Mutating an antibody Fv against a 2-hydroxyacid dehydrogenase

The binder covers a surface made mostly of loops, with glycines set among basic and acidic side chains, and small pieces of helix and strand. This surface belongs to the catalytic domain of a D-isomer specific 2-hydroxyacid dehydrogenase from Eubacteriales.

Target sequence: MGNMVRILITDGMDKNATTKLIESGFEVVEKHYEVEELKEKVKEFDVIVVRSATKIRKPIIDKALETKRLKLIIRGGVGVDNIDVNYAMEHGIQVMNTPNASSISVAELTIGHMFALARYIYILPMLL

Starting binder: VH: EVQLQQSGAELVRAGSSVKMSCKASGYTFGGNIYNWVKQRPGQGLEWIGYIRNDLRSIKYNEKFKGKTTLTVDKSSSTAYMQLRSLTSEDSAVYFCARLDDPDDDEEKIYWGQGTTLTVSS VL: DIQMTQTTSSLSASLGDRVTISCRASQDIYNDLNWYQQKPDGTVSLLIYYASSRRSGVPSRFSGSGSGTDYSLTISNLEQEDIATYFCQQHYSYPLTFGGGTKLEIK

This is the structural model for those sequences.
Amino acid sequence: MGNMVRILITDGMDKNATTKLIESGFEVVEKHYEVEELKEKVKEFDVIVVRSATKIRKPIIDKALETKRLKLIIRGGVGVDNIDVNYAMEHGIQVMNTPNASSISVAELTIGHMFALARYIYILPMLL
Amino acid sequence: EVQLQQSGAELVRAGSSVKMSCKASGYTFGGNIYNWVKQRPGQGLEWIGYIRNDLRSIKYNEKFKGKTTLTVDKSSSTAYMQLRSLTSEDSAVYFCARLDDPDDDEEKIYWGQGTTLTVSS
Amino acid sequence: DIQMTQTTSSLSASLGDRVTISCRASQDIYNDLNWYQQKPDGTVSLLIYYASSRRSGVPSRFSGSGSGTDYSLTISNLEQEDIATYFCQQHYSYPLTFGGGTKLEIK
Repeated sequence: MGNMVRILITDGMDKNATTKLIESGFEVVEKHYEVEELKEKVKEFDVIVVRSATKIRKPIIDKALETKRLKLIIRGGVGVDNIDVNYAMEHGIQVMNTPNASSISVAELTIGHMFALARYIYILPMLL
Repeated sequence: EVQLQQSGAELVRAGSSVKMSCKASGYTFGGNIYNWVKQRPGQGLEWIGYIRNDLRSIKYNEKFKGKTTLTVDKSSSTAYMQLRSLTSEDSAVYFCARLDDPDDDEEKIYWGQGTTLTVSS
Repeated sequence: DIQMTQTTSSLSASLGDRVTISCRASQDIYNDLNWYQQKPDGTVSLLIYYASSRRSGVPSRFSGSGSGTDYSLTISNLEQEDIATYFCQQHYSYPLTFGGGTKLEIK
């Protein structure tokens, strides 16, 4: 029984991309949560994929840090103004954007980053 | 470039319904978000809700839930807003707008030209 | 709901003047604030996003500032084309809400 990486997609993703994520063994949840609800839900996911409609500000990051489960925030698109990037990264949460959003290549890059991060998350802590 | 083209002005009787449209052009793959905003004469702006054609998600301002129905036709890139049980309080200019940009450099926020609705008694 | 307040509903100024339009949120909105210009013909366009970032093509005499609950739009060296109503809008949480607007007239 392998580890189940849970991915929240808040604001949509190309269907081919979500299919590739599921085929790679990830659990994918596609749902938009309001800010107050997201504070509760963020603790349940290893990865969150957002666009502009979901704001990842200090209050959300603080809730994620209570469990330290969240490791990666991905912004589908060029801009990252909706994410408090420096605050997230200073506290061990990686933030990445996808400048050529809405393409299959974006999905492949996202999957590659999640595989690399998943190995880092599981392997490195076990060695300590 | 990106344009939002709204349907023409409407004059309707109180108690009836109206359906107005907003057609997007110049958008690429990735879907469109159609926000609707009400502006009464000489007054501010009220957000009614949005509909997204890529996820088929809808969100309403609670104030407008019983008044409005938002729909979208993906094949024509056209969003629709239906207002029902019209009263004089519904007389306003209604805008469709892209107020969030999924591809997001914020330079892609656009407003339609507005549709004037006049409700007569 | 987050209330956005523009206490000045209209103001009058001379060409070349510098004006500041204030906008206050009922809670912290983490710079998730846009400024819009509505021309007399009803046309609405974005001026400033993320509290202080100017949209490409907007003249540099427009600047945004502020944080937390207090935000401002400053227009320096007023020109005739700046006759408009200016709205702030928060997009931190739904429902999206707008300030009441500030109508700017040139003497």

Every structure and binding outcome here comes from computation, not measurement. Binder residues carry HC (heavy chain) or LC (light chain) and are numbered sequentially along each chain; unprefixed residues are the target's. Each variant is compared with the parent, the best design so far.

1. Could N to I at LC position 31, in CDR-L1, give the binder a tighter hold? Prediction: yes, a tighter hold. The asparagine has no steady contact, and the isoleucine only grazes R57. Meanwhile, LC Y50 gains a hydrogen bond to K55 and packing against N82, and HC R52 is no longer close to the like-charged R51. The benefit may therefore be indirect. This variant becomes the parent.

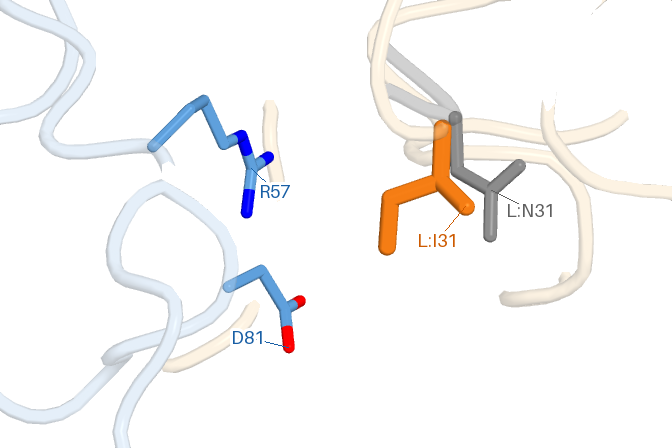
N to I at LC position 31, with the old side chain gray, the new one orange, and target R57 and D81 blue. Throughout, dashed lines are the polar contacts of just the one model drawn; the discussion ignores those that don't recur across predictions.

2. Claim: the variant with Y to I at LC position 50, in CDR-L2, binds about as well as the parent. True or false? Prediction: false; it binds far worse. The tyrosine hydrogen-bonds to K55 and lies against D81 and N82, whereas isoleucine keeps only the D81 contact. A short aliphatic side chain probably lacks the reach and polarity for this spot. The parent stays.

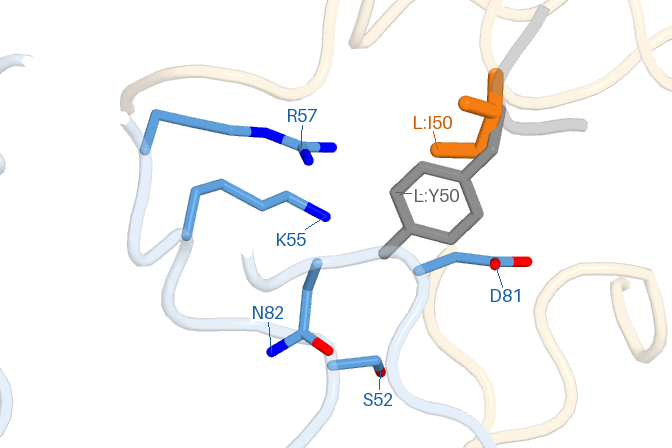
Y to I at LC position 50, with target K55, D81 and N82.

3. Does D to T at HC position 103, in CDR-H3, make a better binder? Prediction: no, the two are on par. The aspartate brushes R51, V78 and A101, and the threonine brushes R51, R75 and G76. With such light contact, the negative charge seems dispensable in this parent, which is retained.

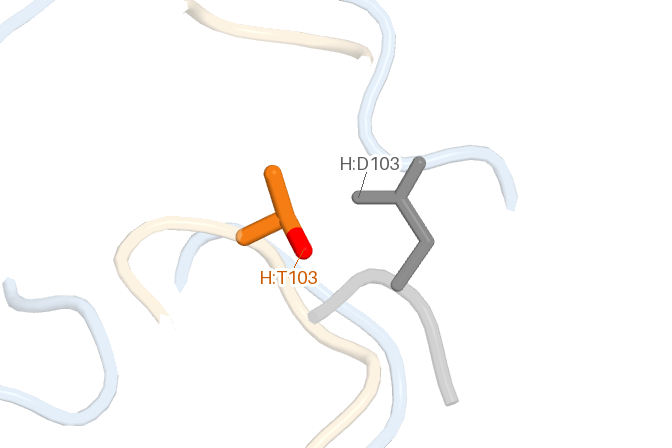
D to T at HC position 103, with the old binder laid onto the new pose and no target residue close enough to draw.

4. What does Y to R at LC position 30, in CDR-L1, do to binding? Prediction: it weakens binding greatly. The tyrosine rests against R57 and P59, and its backbone hydrogen-bonds to R57. The variant cannot be placed reliably, so its contacts are unknown. Plausibly, arginine gives up the ring's flat packing surface and brings a positive charge beside R57. The mutation is dropped.

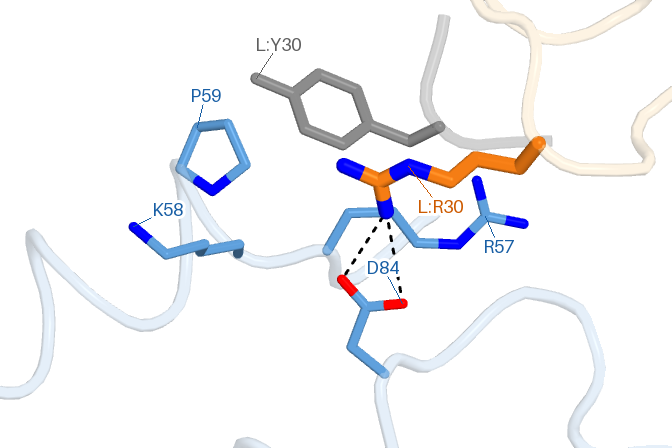
Y to R at LC position 30, with target R57, K58, P59 and D84.

5. What happens to binding with N to Y at HC position 32 and S to K at LC position 53? Prediction: it likely goes up. HC position 32, in CDR-H1, has no steady contact before or after. In CDR-L2, the serine has none either, but the longer, positive lysine reaches D81 and forms a salt bridge. This may outweigh HC R52 returning near R51, although neither mutation is tested alone. Both are carried forward.

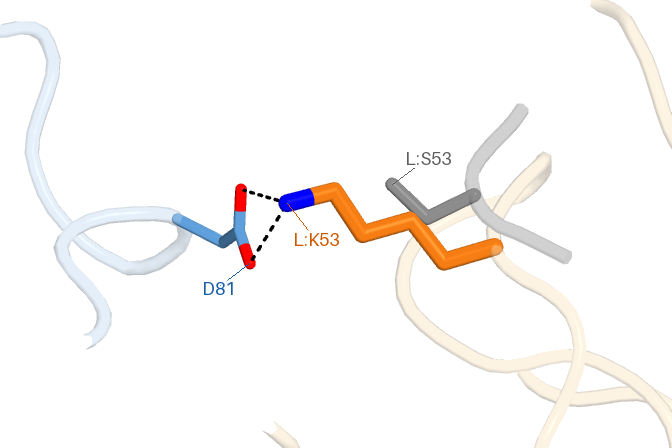
S to K at LC position 53, with target D81.

6. Could D to E at LC position 32, in CDR-L1, tighten the hold? Prediction: no, the hold is much looser. The aspartate lies against K55 and forms a salt bridge with R57. Glutamate bridges to both, but the pose shifts. CDR-H3 gains contacts with S52 and R75, while HC R52 loses its hydrogen bond to the D11 backbone and LC Y50 loses its bond to K55. The extra methylene may be too much for a snug site. The parent stays.

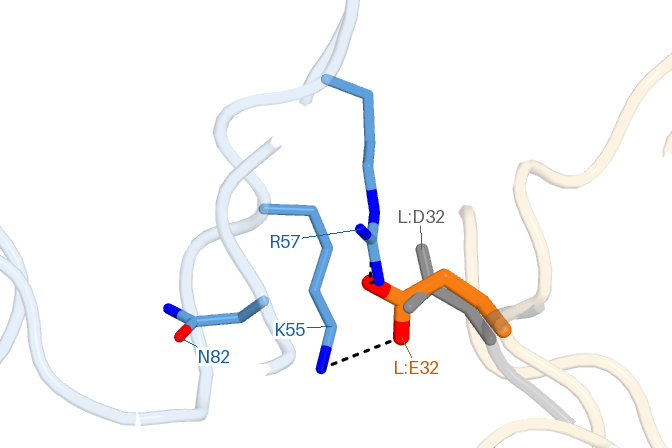
D to E at LC position 32, with target K55, R57 and N82.

7. Claim: H to Y at LC position 91, in CDR-L3, leaves binding about equal. True or false? Prediction: false; the variant binds far worse. Both rings touch K55, but only histidine hydrogen-bonds to it. The bonds from LC Y50 to K55 and from HC R52 to D11 also disappear. The larger ring probably fits poorly around the lysine, and it is not kept.

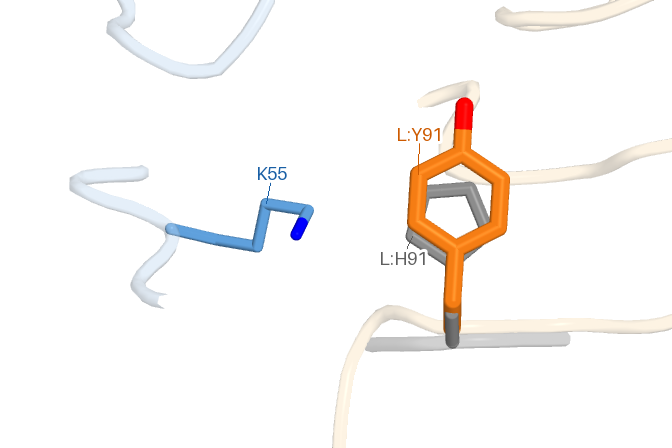
H to Y at LC position 91, with target K55.

8. Do D to K at HC position 103 and Y to Q at LC position 50 make a better binder? Prediction: no, a much poorer one. The lysine loses the aspartate's faint contacts. Glutamine, like isoleucine earlier, touches D81 but loses K55 and N82. LC K53 also packs less against D81, and HC R56 loses a salt bridge with E30. Removing the tyrosine could explain the drop, but a lysine near basic R51 and R75 may contribute. Neither mutation is kept.

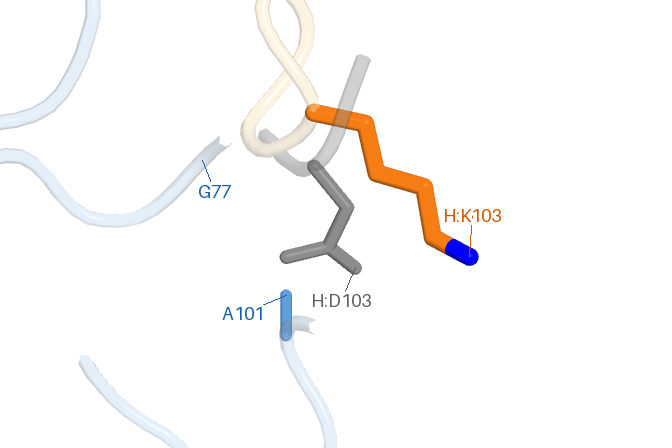
D to K at HC position 103, with target G77 and A101.

9. What do D to S at HC position 101 and E to Y at HC position 107 do to binding? Prediction: they weaken it. The aspartate skims S52 and R75, and the serine skims R51 and S52. HC position 107 makes no steady contact either way. LC Y50 loses its bond to K55, though the LC H91 backbone gains one. Removing acidic CDR-H3 residues near a basic patch may matter, but the contacts give no clear cause. The parent stays.

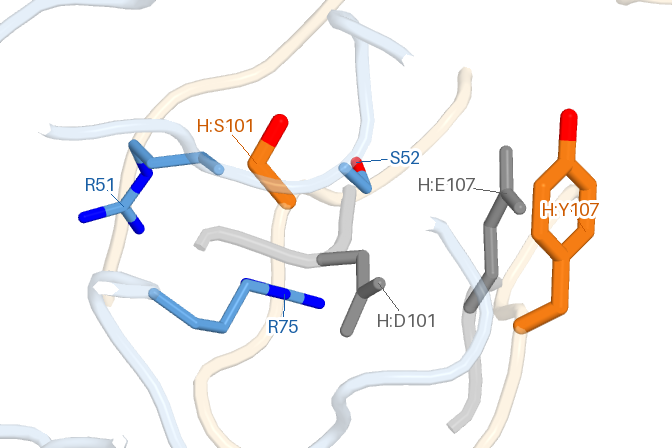
D to S at HC position 101 and E to Y at HC position 107, with target R51, S52 and R75.

10. What happens to binding with D to A at HC position 54, in CDR-H2? Prediction: it likely stays put. Neither side chain engages the target steadily. Next door, HC L55 settles against D11 and G12, while HC R56 loses its salt bridge with E30. These changes may cancel out, and the parent is retained.

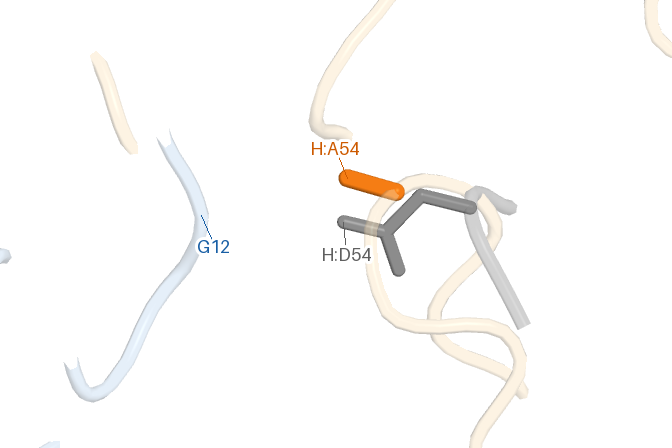
D to A at HC position 54, with target G12.

11. Could I to F at HC position 33 and P to T at HC position 102 tighten the hold? Prediction: yes, the hold is tighter. In CDR-H1, phenylalanine reaches H32 and A53, where isoleucine has no steady contact. In CDR-H3, proline's packing against R51 gives way to a hydrogen bond from the threonine backbone to S52. HC D100 also bonds to S52, and HC L55 meets D11 and E30, although the links from HC R56 to E30 and LC Y50 to K55 are lost. The ring may fill a gap, and replacing proline frees a backbone NH, but their contributions cannot be separated. Both pass into the new parent.

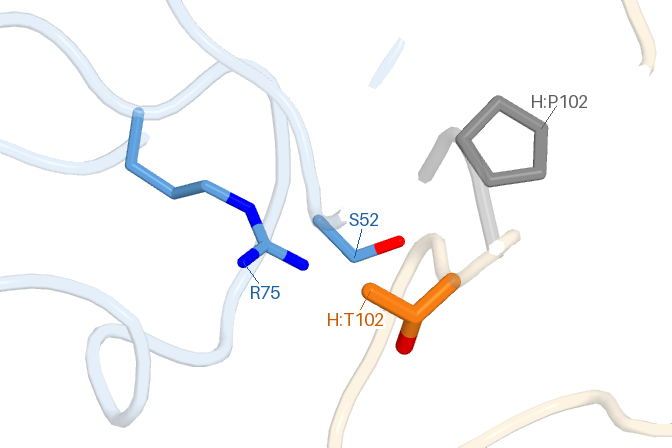
P to T at HC position 102, with the old binder laid onto the new pose, and target S52 and R75.

12. Claim: F to R at HC position 29 with H to D at LC position 91 leaves binding about equal. True or false? Prediction: false; the variant binds worse. HC position 29, in CDR-H1, has no steady contact in either design. The aspartate replaces histidine's hydrogen bond and packing at K55 with a salt bridge. Elsewhere, HC L55 leaves D11 and E30, HC D100 loses its bond to S52, and HC D101 approaches the like-charged D11. The arginine may disturb the HC loops, but this pair cannot settle the cause. The parent stays.

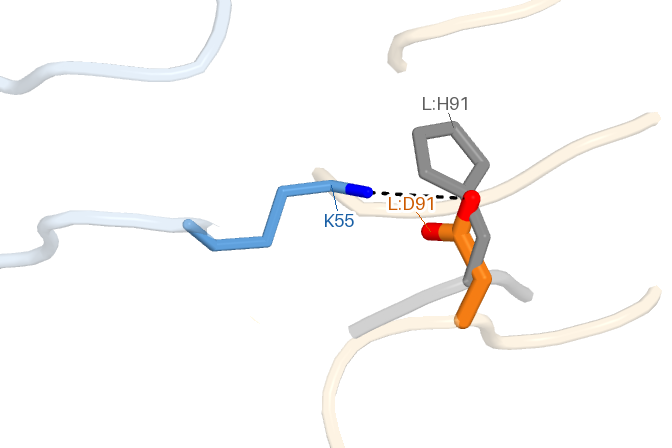
H to D at LC position 91, with target K55.

13. Do D to N at HC position 101 and H to D at LC position 91 make a better binder? Prediction: no, it is on par with the parent. Asparagine grazes S52 just as aspartate does, and LC D91 again forms a salt bridge with K55. HC D100 loses its bond to S52, and LC Y92 its packing against K55. A small polar partner for K55 seems acceptable, which points toward HC R29 as the previous variant's problem. Neither mutation is kept.

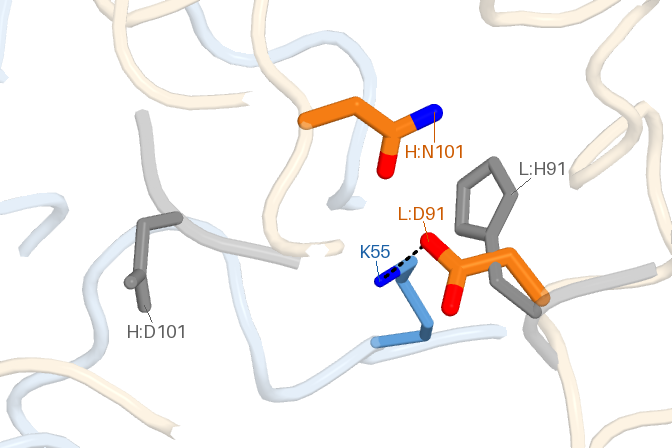
D to N at HC position 101 and H to D at LC position 91, with the old binder laid onto the new pose, and target K55.

14. What does D to N at HC position 101 do on its own? Prediction: nothing notable; binding holds steady. A glancing contact with S52 becomes packing and a backbone hydrogen bond, but HC D100 loses its own bond to S52. This looks like an even trade, with the charge unimportant in this parent, which stays.

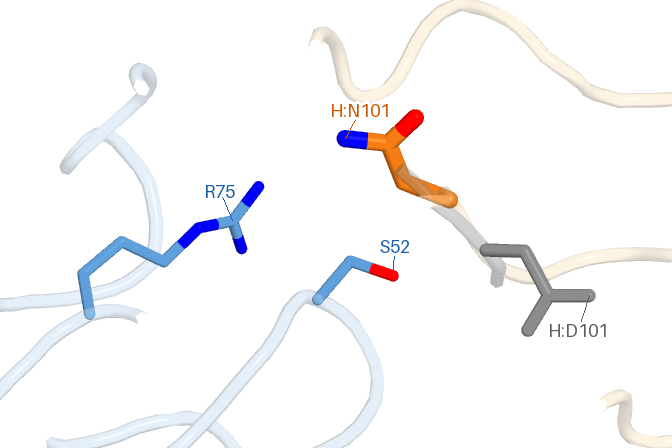
D to N at HC position 101, with target S52 and R75.

15. What happens to binding when L to F at HC position 99 joins D to N at HC position 101? Prediction: it likely stays put. The asparagine's backbone again bonds to S52. Neither leucine nor phenylalanine, at the base of CDR-H3, holds a contact with the target, so the added bulk appears neutral. The parent is retained.

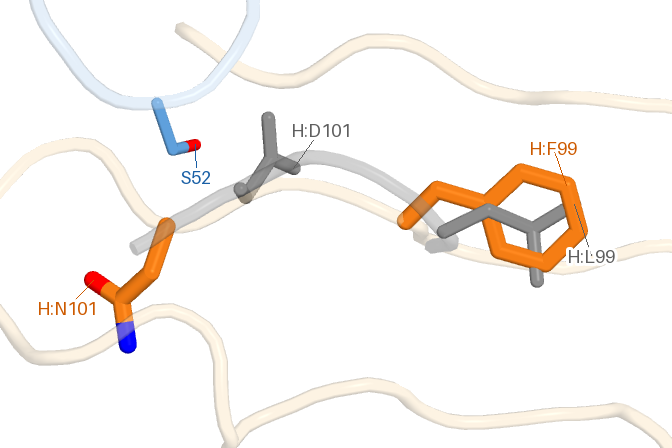
D to N at HC position 101 and L to F at HC position 99, with target S52.

The best design overall is variant 11, which has a confidently modelled interface and is predicted to bind far better than the start. It carries LC I31 and K53, and HC Y32, F33 and T102.

Final binder: VH: EVQLQQSGAELVRAGSSVKMSCKASGYTFGGYFYNWVKQRPGQGLEWIGYIRNDLRSIKYNEKFKGKTTLTVDKSSSTAYMQLRSLTSEDSAVYFCARLDDTDDDEEKIYWGQGTTLTVSS VL: DIQMTQTTSSLSASLGDRVTISCRASQDIYIDLNWYQQKPDGTVSLLIYYASKRRSGVPSRFSGSGSGTDYSLTISNLEQEDIATYFCQQHYSYPLTFGGGTKLEIK

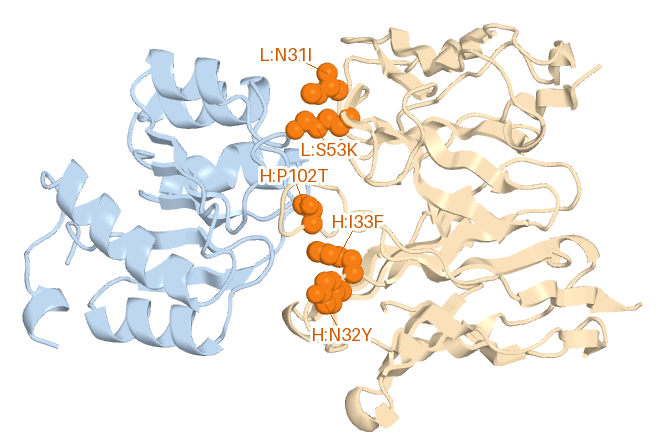
The final complex, with the target pale blue, the binder pale orange, and side chains that differ from the start as orange spheres.

What the predictions favor

The clearest preferences surround K55 and R57. The predictions favor tyrosine at LC position 30 against R57 and P59, a short acid at LC position 32, and tyrosine at LC position 50 against D81 and N82. K55 suits a compact polar partner at LC position 91, either histidine or apparently aspartate. LC Y92, never mutated, covers V35, K55 and R57.

The designs with better predicted binding add isoleucine at LC position 31, a lysine at LC position 53 that reaches D81, an aromatic at HC position 33 against H32 and A53, and threonine at HC position 102, whose backbone bonds to S52. Only the isoleucine is tested alone. HC R52 and L55 also hold D11, and HC D103 meets R51 and V78. In the parents tested, HC positions 54, 99, 101 and 103 tolerate alanine, phenylalanine, asparagine and threonine, respectively.

The predictions argue against replacing the tyrosines at LC positions 30 and 50, lengthening the acid at LC position 32, or putting a larger ring at LC position 91. An extra salt bridge is not enough if the surrounding fit suffers.